Designing a minibinder against a MarR family transcriptional regulator

Target sequence: MLDLKNTTTQQTAMEAFFFGYQAFTAKADEMLARRGLSRVHHRILFFIAKYPGLSMKELLGYLGVSKQALNTPLRQLLEMNLVQSLAAEDDKRKRLLGFTAEGAKLEQALRREQAKLLQRAFSEAGETAVSGWLQVNQTLHNSASEG

Starting binder sequence: GKEYSKEEVRQLGKEVVQKVKDFKNGKITKEEALAAAKRVMNQLIKAKKITMEILMLLFKIDYLIDYLNMQ

Predicted complex (target, then binder):
């Protein structure tokens, strides 16, 4: 019988979170490192892919970081011609972010590698395990939002 | 791999925190602080036994590496 208040179960879950996440990001980290990039750049690329035409304000909100913390990694992506910044049609002071052709290619490659890992893990774990994993993670997310 | 005592883990954690402080105070570069943090993380990941002290420090180092990369 699984006791959810048992500290051994909790420690096992924490270990699984840490090493599972390291495994999940390992190939993407390697691909990014070859370009001098890191997980923070990957997060920026992720949100640009998810929200085409993302404003600077929206990106800051999604990342949950200060403007100062965003400046350096974003400038690197712009200088490397992976991301481009364009003035909005209705407000030229508003900057909208998008991929260049090279940035889209990189994001797609990163996404493909992570999708392959997930497909293998989900197939081995089975639908019930995936559903449970999603439910636990959604519960954690909702708790942080309701603080 | 090596088996770490609680005190050894605490000392490694203090080392990483001090390197981040040294970076914030301009005493070392971001790259030097990152190298120190990554070295300790890689060392602990290879430990013979992942204790709770090691696990908590691994989470902290991962956070600190992310922080440094945003600077």
């Amino acid at each position: 019988m699984l006791d959810l208040k048992n500290t051994t179960t909790q420690q096992t879950a924490m270990e699984a979170f840490f090493f599972g996440y390291q495994a999940f990001t390992a190939k993407a980290d390697e691909m990014l490192a070859r370009r001098g990039l890191s997980r923070v750049h990957h997060r920026i690329l992720f949100f640009i892919a998810k929200y085409p035409g993302l404003s600077m304000k929206e990106l800051l909100g999604y990342l949950g970081v200060s403007k100062q913390a965003l400046n350096t990694p974003l400038r690197q992506l712009l200088e490397m011609n992976l991301v481009q910044s364009l003035a909005a049609e209705d407000d030229k002071r508003k900057r909208l972010l998008g991929f260049t052709a090279e940035g889209a290619k990189l994001e797609q490659a990163l996404r493909r590698e992570q999708a392959k890992l997930l497909q293998r893990a989900f197939s081995e774990a089975g639908e019930t395990a995936v559903s449970g994993w999603l439910q636990v993670n959604q519960t954690l997310h909702n708790s942080a939002s309701e603080g | 791999g090596k088996e770490y005592s609680k005190e050894e883990v605490r000392q490694l954690g203090k080392e990483v925190v001090q390197k981040v402080k040294d970076f914030k105070n301009g005493k070392i570069t971001k790259e030097e602080a990152l190298a120190a943090a990554k070295r300790v993380m890689n060392q602990l990941i290879k430990a013979k036994k992942i204790t709770m002290e090691i696990l908590m420090l691994l989470f902290k180092i991962d956070y600190l590496i992310d922080y440094l990369n945003m600077q």

The target comes from Gammaproteobacteria. Its site includes a helical stretch bearing Gln11, Met14, Glu15, Phe17, Phe18, Phe19 and Gln22, along with a region containing Ser38, Arg39, Val40, Arg43, Val65, Ala69 and Thr72. The 71-residue binder faces it mainly through its third helix, and its starting sequence is the first working design. All structures and outcomes here are predictions from a structural model, likely but unverified by experiment.

1. What happens with N69G and M70H, near the end of the binder's third helix? Prediction: The pair is computed to be unfavorable. Asn69 rests against the target's Ser38, whereas glycine only grazes Ser38 and Val40. His70 keeps methionine's contacts with the target's Val40, Val65 and Ala69. Looser packing at position 69 may contribute, but this design cannot separate the mutations.

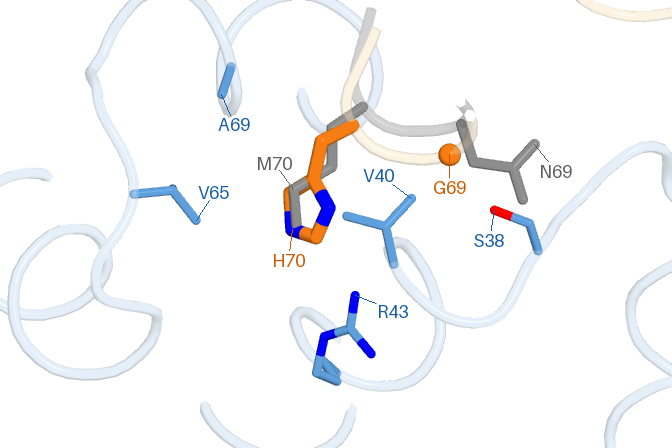
N69G and M70H near the target's Ser38, Val40, Val65 and Ala69, with old side chains gray, new ones orange and target residues blue. Each close-up shows one of several predicted models, with close polar atoms joined by dashes; some don't hold up in repeat predictions, and the text doesn't count them.

2. How does F59G, in the middle of that helix, fare? Prediction: It is computed to be strongly unfavorable. The binder's Phe59 lies against the target's Met14 and Phe18, and with glycine the model cannot place the binder reliably. Removing the ring probably leaves a gap over this nonpolar patch.

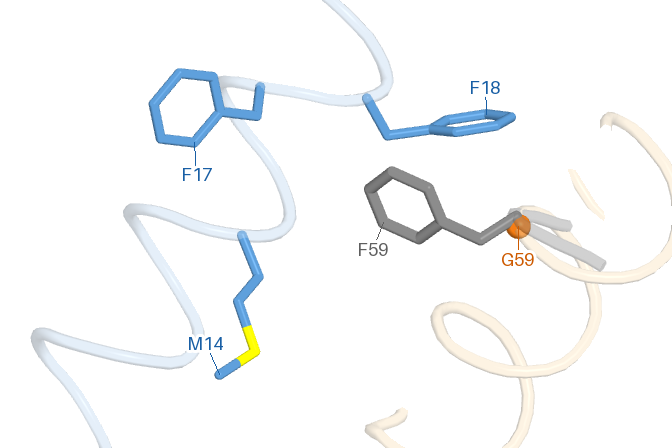
F59G beside the target's Met14, Phe17 and Phe18.

3. What about the binder loop mutations I50K and Q71Y? Prediction: Together they are computed to be favorable, and both enter the working design. Lys50 keeps isoleucine's contact with the target's Phe19 and adds Glu15, while the binder's Leu55 now reaches the target's Gln11. Tyr71, like glutamine, only brushes the target's Thr72. Lysine's long chain and positive tip plausibly suit an aromatic ring beside an acid, though neither mutation is isolated.

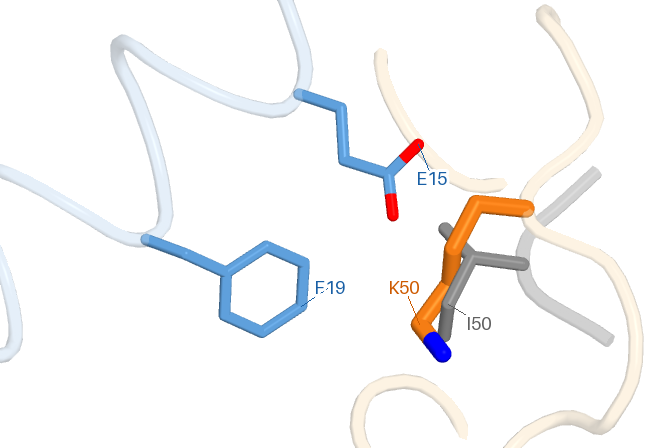
I50K beside the target's Glu15 and Phe19.

4. Does M56V, in the third helix, make a difference? Prediction: The computed effect is about neutral, and Met56 stays. The binder's methionine packs against the target's Met14, which the shorter valine hardly reaches, so this contact seems to matter little.

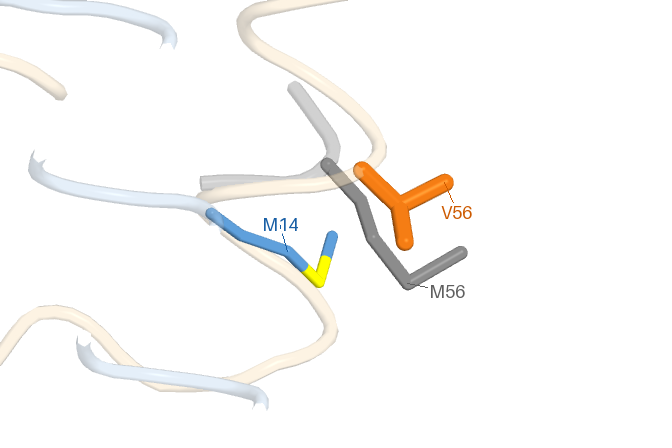
M56V beside the target's Met14.

5. What does F59L do? Prediction: The computed result is highly unfavorable. The binder loses its well-defined placement, in which Phe59 meets the target's Met14 and Phe18. Leucine is also nonpolar, which suggests that the size or flat shape of the ring matters too.

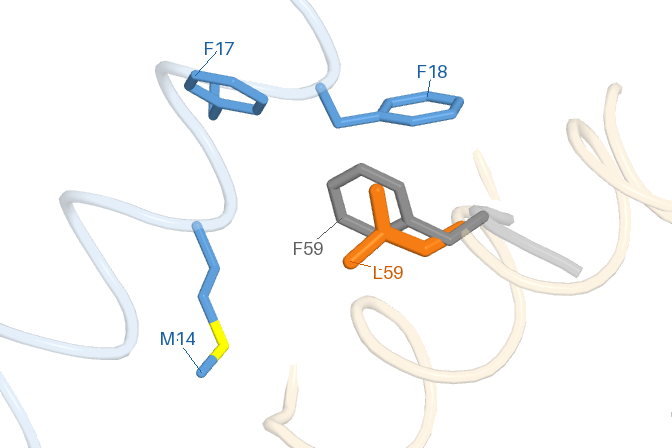
F59L with the target's Met14, Phe17 and Phe18.

6. How do F59N and N69D fare together? Prediction: This design is computed to be very unfavorable. No dependable arrangement replaces the one with Phe59 on the target's Met14 and Phe18 and Asn69 on its Ser38. A polar amide is probably a poor substitute for the ring, but the new charge at position 69 could also contribute.

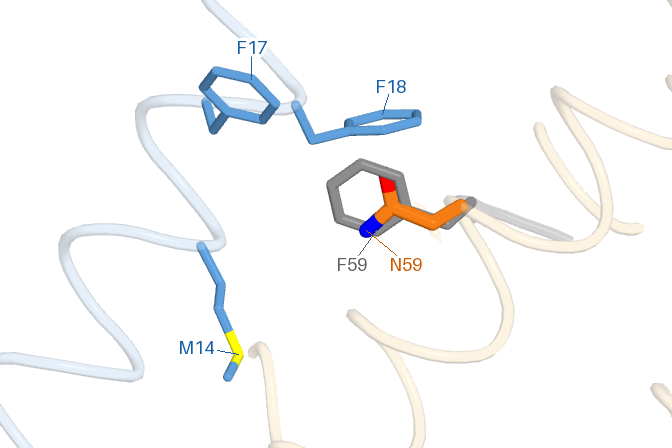
F59N near the target's Met14, Phe17 and Phe18.

7. What follows from D62V and D66E in the third helix? Prediction: A large unfavorable change is computed. The binder's Asp62 forms a hydrogen bond with the target's Gln22 and a salt bridge with Arg39; valine loses both and leans on Phe18. Asp66 pairs with the target's Arg43, and the longer glutamate reaches Arg39 as well. That apparently fails to make up for losing Asp62, although either mutation could carry the cost.

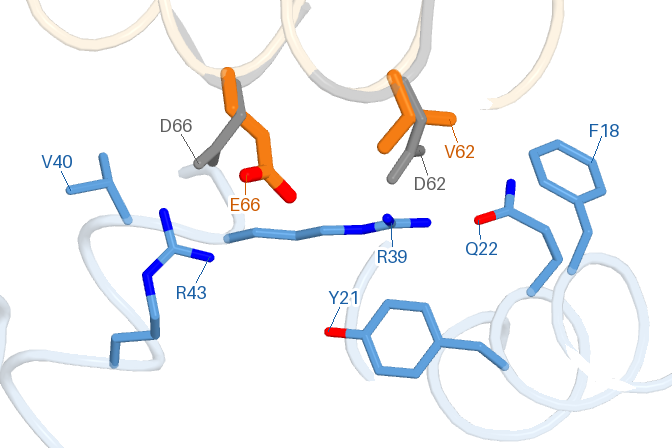
D62V and D66E among the target's Phe18, Gln22, Arg39 and Arg43.

8. And M52H with L55Q, early in the same helix? Prediction: The combination is computed to be strongly unfavorable. The binder's Met52 and Leu55 both cover the target's Gln11 and Met14, and Leu55 also meets Glu15. With the more polar replacements, the binder's position becomes uncertain. Lost nonpolar packing around Met14 is a likely reason, but each mutation's share is unknown.

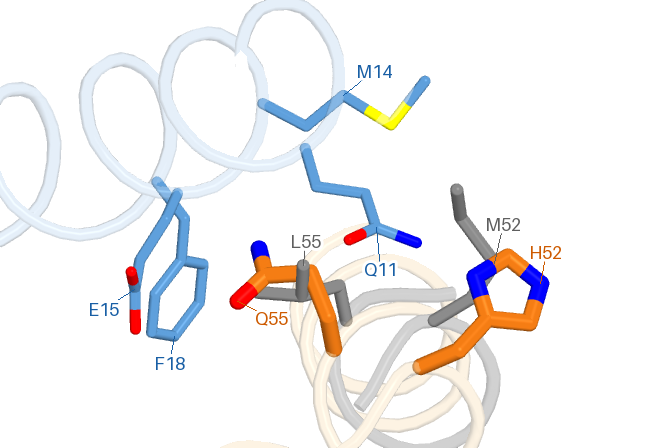
M52H and L55Q near the target's Gln11, Met14, Glu15 and Phe18.

9. What if Q43L, in the binder's second helix, accompanies K50I? Prediction: These mutations are computed to be unfavorable. Binder position 43 has no lasting target contact as either residue. Ile50 still touches the target's Glu15 and Phe19, but the binder's Leu55 loses Gln11. This fits a benefit from lysine's charge near Glu15, without excluding an effect of Q43L.

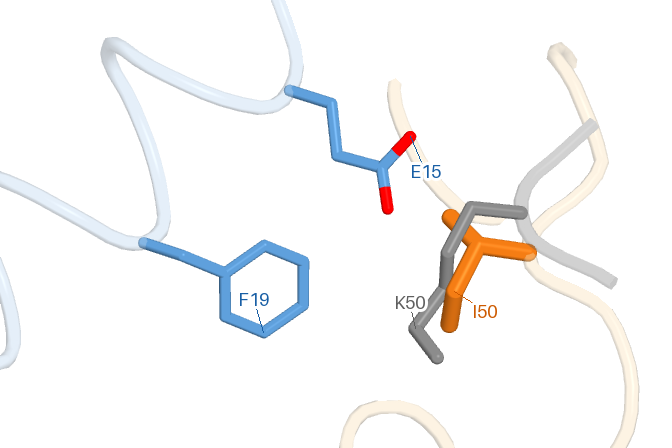
K50I beside the target's Glu15 and Phe19.

10. How does L58Y, in the third helix, turn out? Prediction: It is computed to be markedly unfavorable. The binder's Leu58 sits against the target's Phe18, and tyrosine yields no trustworthy model of the complex. The larger ring and its hydroxyl may not fit the space that leucine fills.

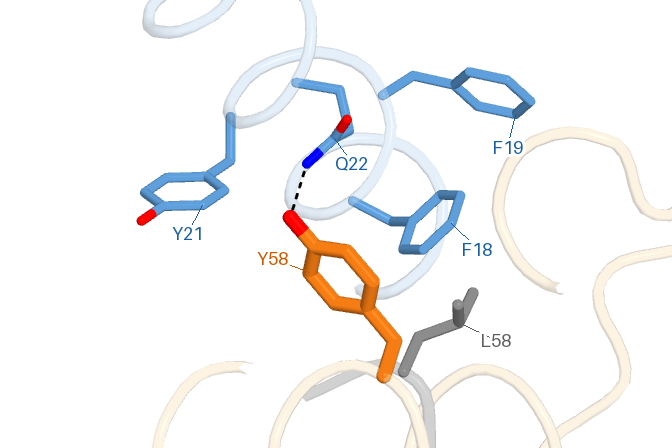
L58Y near the target's Phe18, Phe19, Tyr21 and Gln22.

11. What comes of pairing I45M, in the second helix, with F59E? Prediction: The pair is computed to be highly unfavorable. In the working design, Ile45 contacts the target's Phe18 and Phe19, and Phe59 its Met14 and Phe18; the mutant has no reliable placement. A charge facing this nonpolar patch is probably costly, and the effect of I45M cannot be separated out.

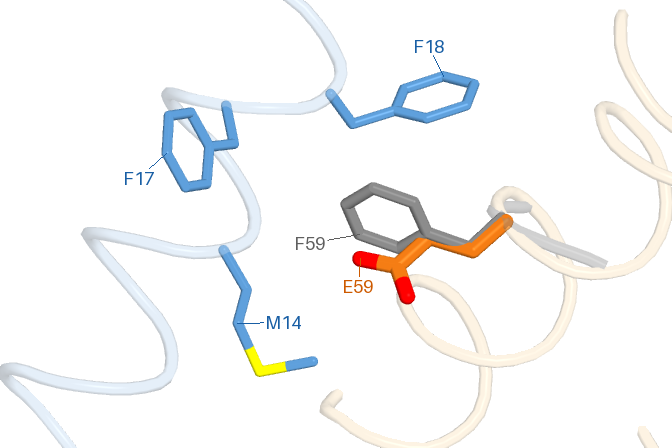
F59E, laid onto the working design's pose, with the target's Met14, Phe17 and Phe18.

12. What does F59N do on its own? Prediction: The computed outcome is strongly unfavorable. With asparagine replacing the ring that meets the target's Met14 and Phe18, the binder's position is unresolved. This mutation is therefore enough to account for design 6, and it reinforces the apparent need for a large nonpolar side chain here.

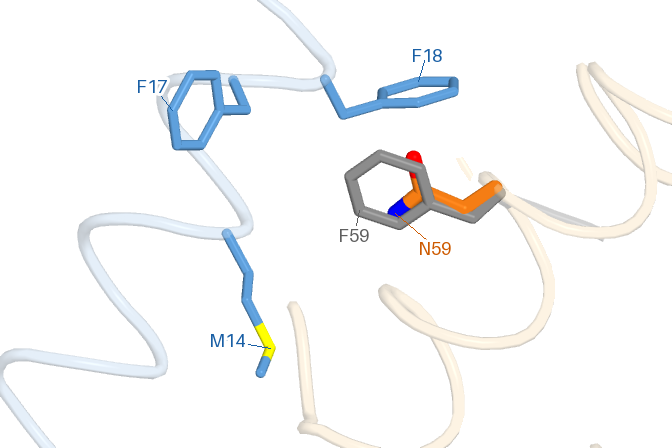
F59N alone, beside the target's Met14, Phe17 and Phe18.

13. What is the effect of L55Y? Prediction: It is computed to be very unfavorable. The binder's Leu55 nestles against the target's Gln11, Met14 and Glu15, and the model finds no convincing fit with tyrosine. Both this bulky ring and the glutamine in design 8 bring polar groups, so a compact, nonpolar side chain may suit the spot best.

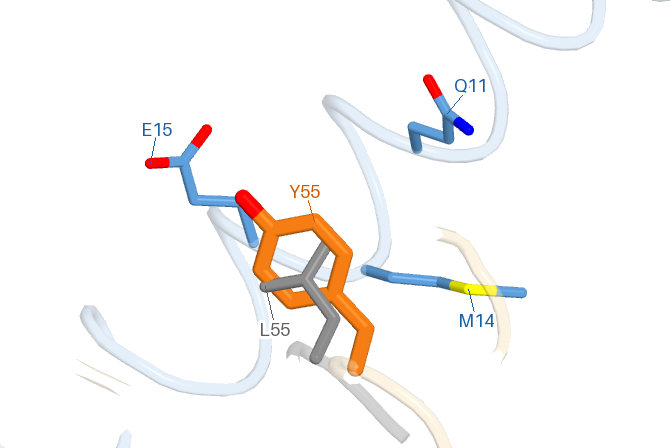
L55Y beside the target's Gln11, Met14 and Glu15.

14. How does M70H fare by itself? Prediction: It is computed to be favorable and joins the working design. The binder's His70 keeps methionine's contacts with the target's Val40 and Ala69 but gives up Val65. These contacts do not explain the gain. The mutation was also part of the unfavorable design 1, so its partner or the surrounding sequence seems to matter.

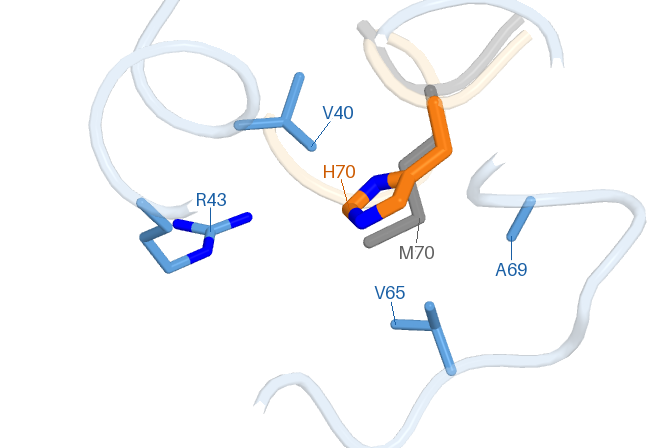
M70H near the target's Val40, Arg43, Val65 and Ala69.

15. Does Y63G, in the third helix, change anything? Prediction: It is computed to be essentially neutral, so the working design keeps Tyr63. Neither tyrosine nor glycine stays in contact with the target, which may be why removing so large a side chain has little effect.

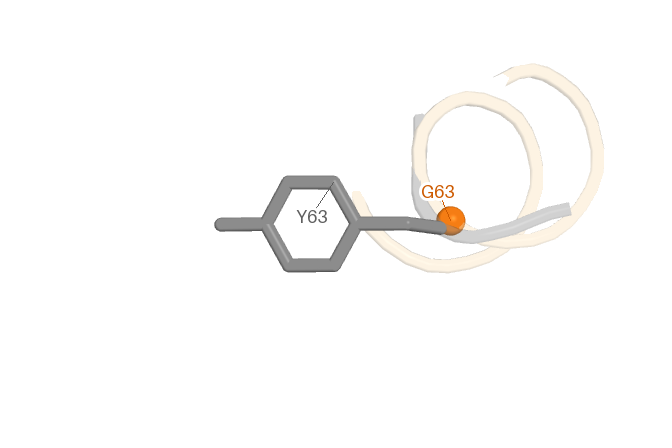
Y63G, with no target residue close enough to be drawn.

16. What happens when Y63G is combined with N69G? Prediction: The pair is computed to be favorable, and both are carried forward. Binder position 63 remains clear of the target. Where Asn69 packed against the target's Ser38, Gly69 makes a backbone hydrogen bond to it, perhaps because glycine allows a closer approach. Since Y63G alone is neutral, N69G probably contributes, though it may need its partner. In design 1, with a different surrounding sequence, Gly69 only grazed Ser38.

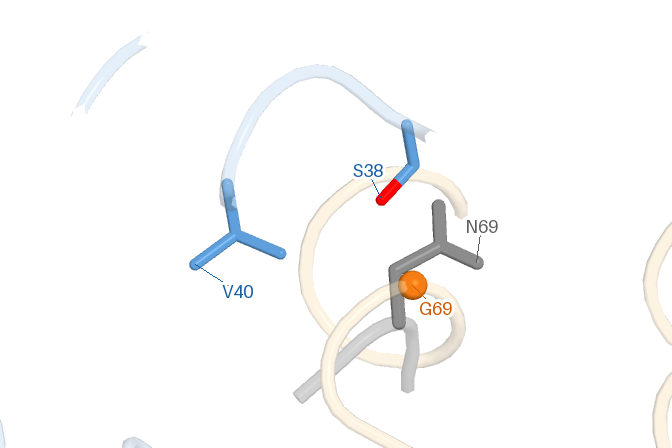
N69G beside the target's Ser38 and Val40.

Design 16 is the best overall, carrying I50K, Y63G, N69G, M70H and Q71Y. It is computed to be far more favorable than the start, and its interface is predicted with confidence.

Final binder sequence: GKEYSKEEVRQLGKEVVQKVKDFKNGKITKEEALAAAKRVMNQLIKAKKKTMEILMLLFKIDGLIDYLGHY

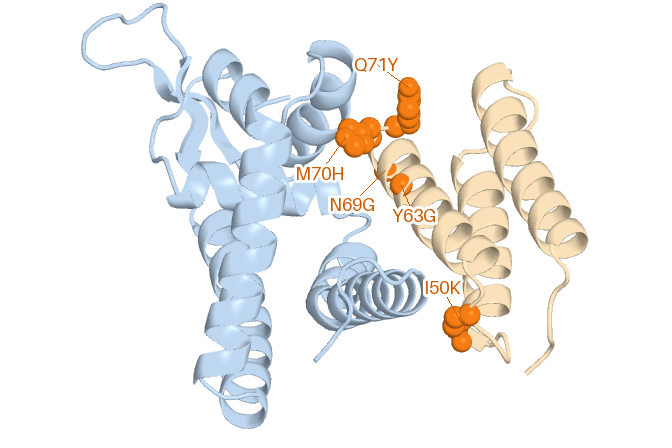
The whole final complex, with the target pale blue, the binder pale orange and side chains that differ from the start as orange spheres.

What does this target want from a binder? The predictions favor nonpolar packing over the target's Met14, Phe18 and Phe19. The binder's Phe59 is central, contacting Met14, Phe17 and Phe18 in the final design. Leu55 and Leu58 flank it, while Met52 covers Gln11 and Met14, Met41 meets Phe18, and Ile45 meets Phe19. Binder positions 56 and 63 appear tolerant.

Around this core, the predictions favor complementary charges: the binder's Asp62 for the target's Gln22 and Arg39, Asp66 for Arg43, and probably Lys50 beside Glu15. Near the binder's end they favor His70 against the target's Val40 and Ala69, and Gly69 when its backbone can bond to Ser38, as it does alongside Gly63. They disfavor smaller or polar replacements for Phe59, tyrosine at 55 or 58, the polar pair His52 and Gln55, and exchanging the two aspartates for Val62 and Glu66.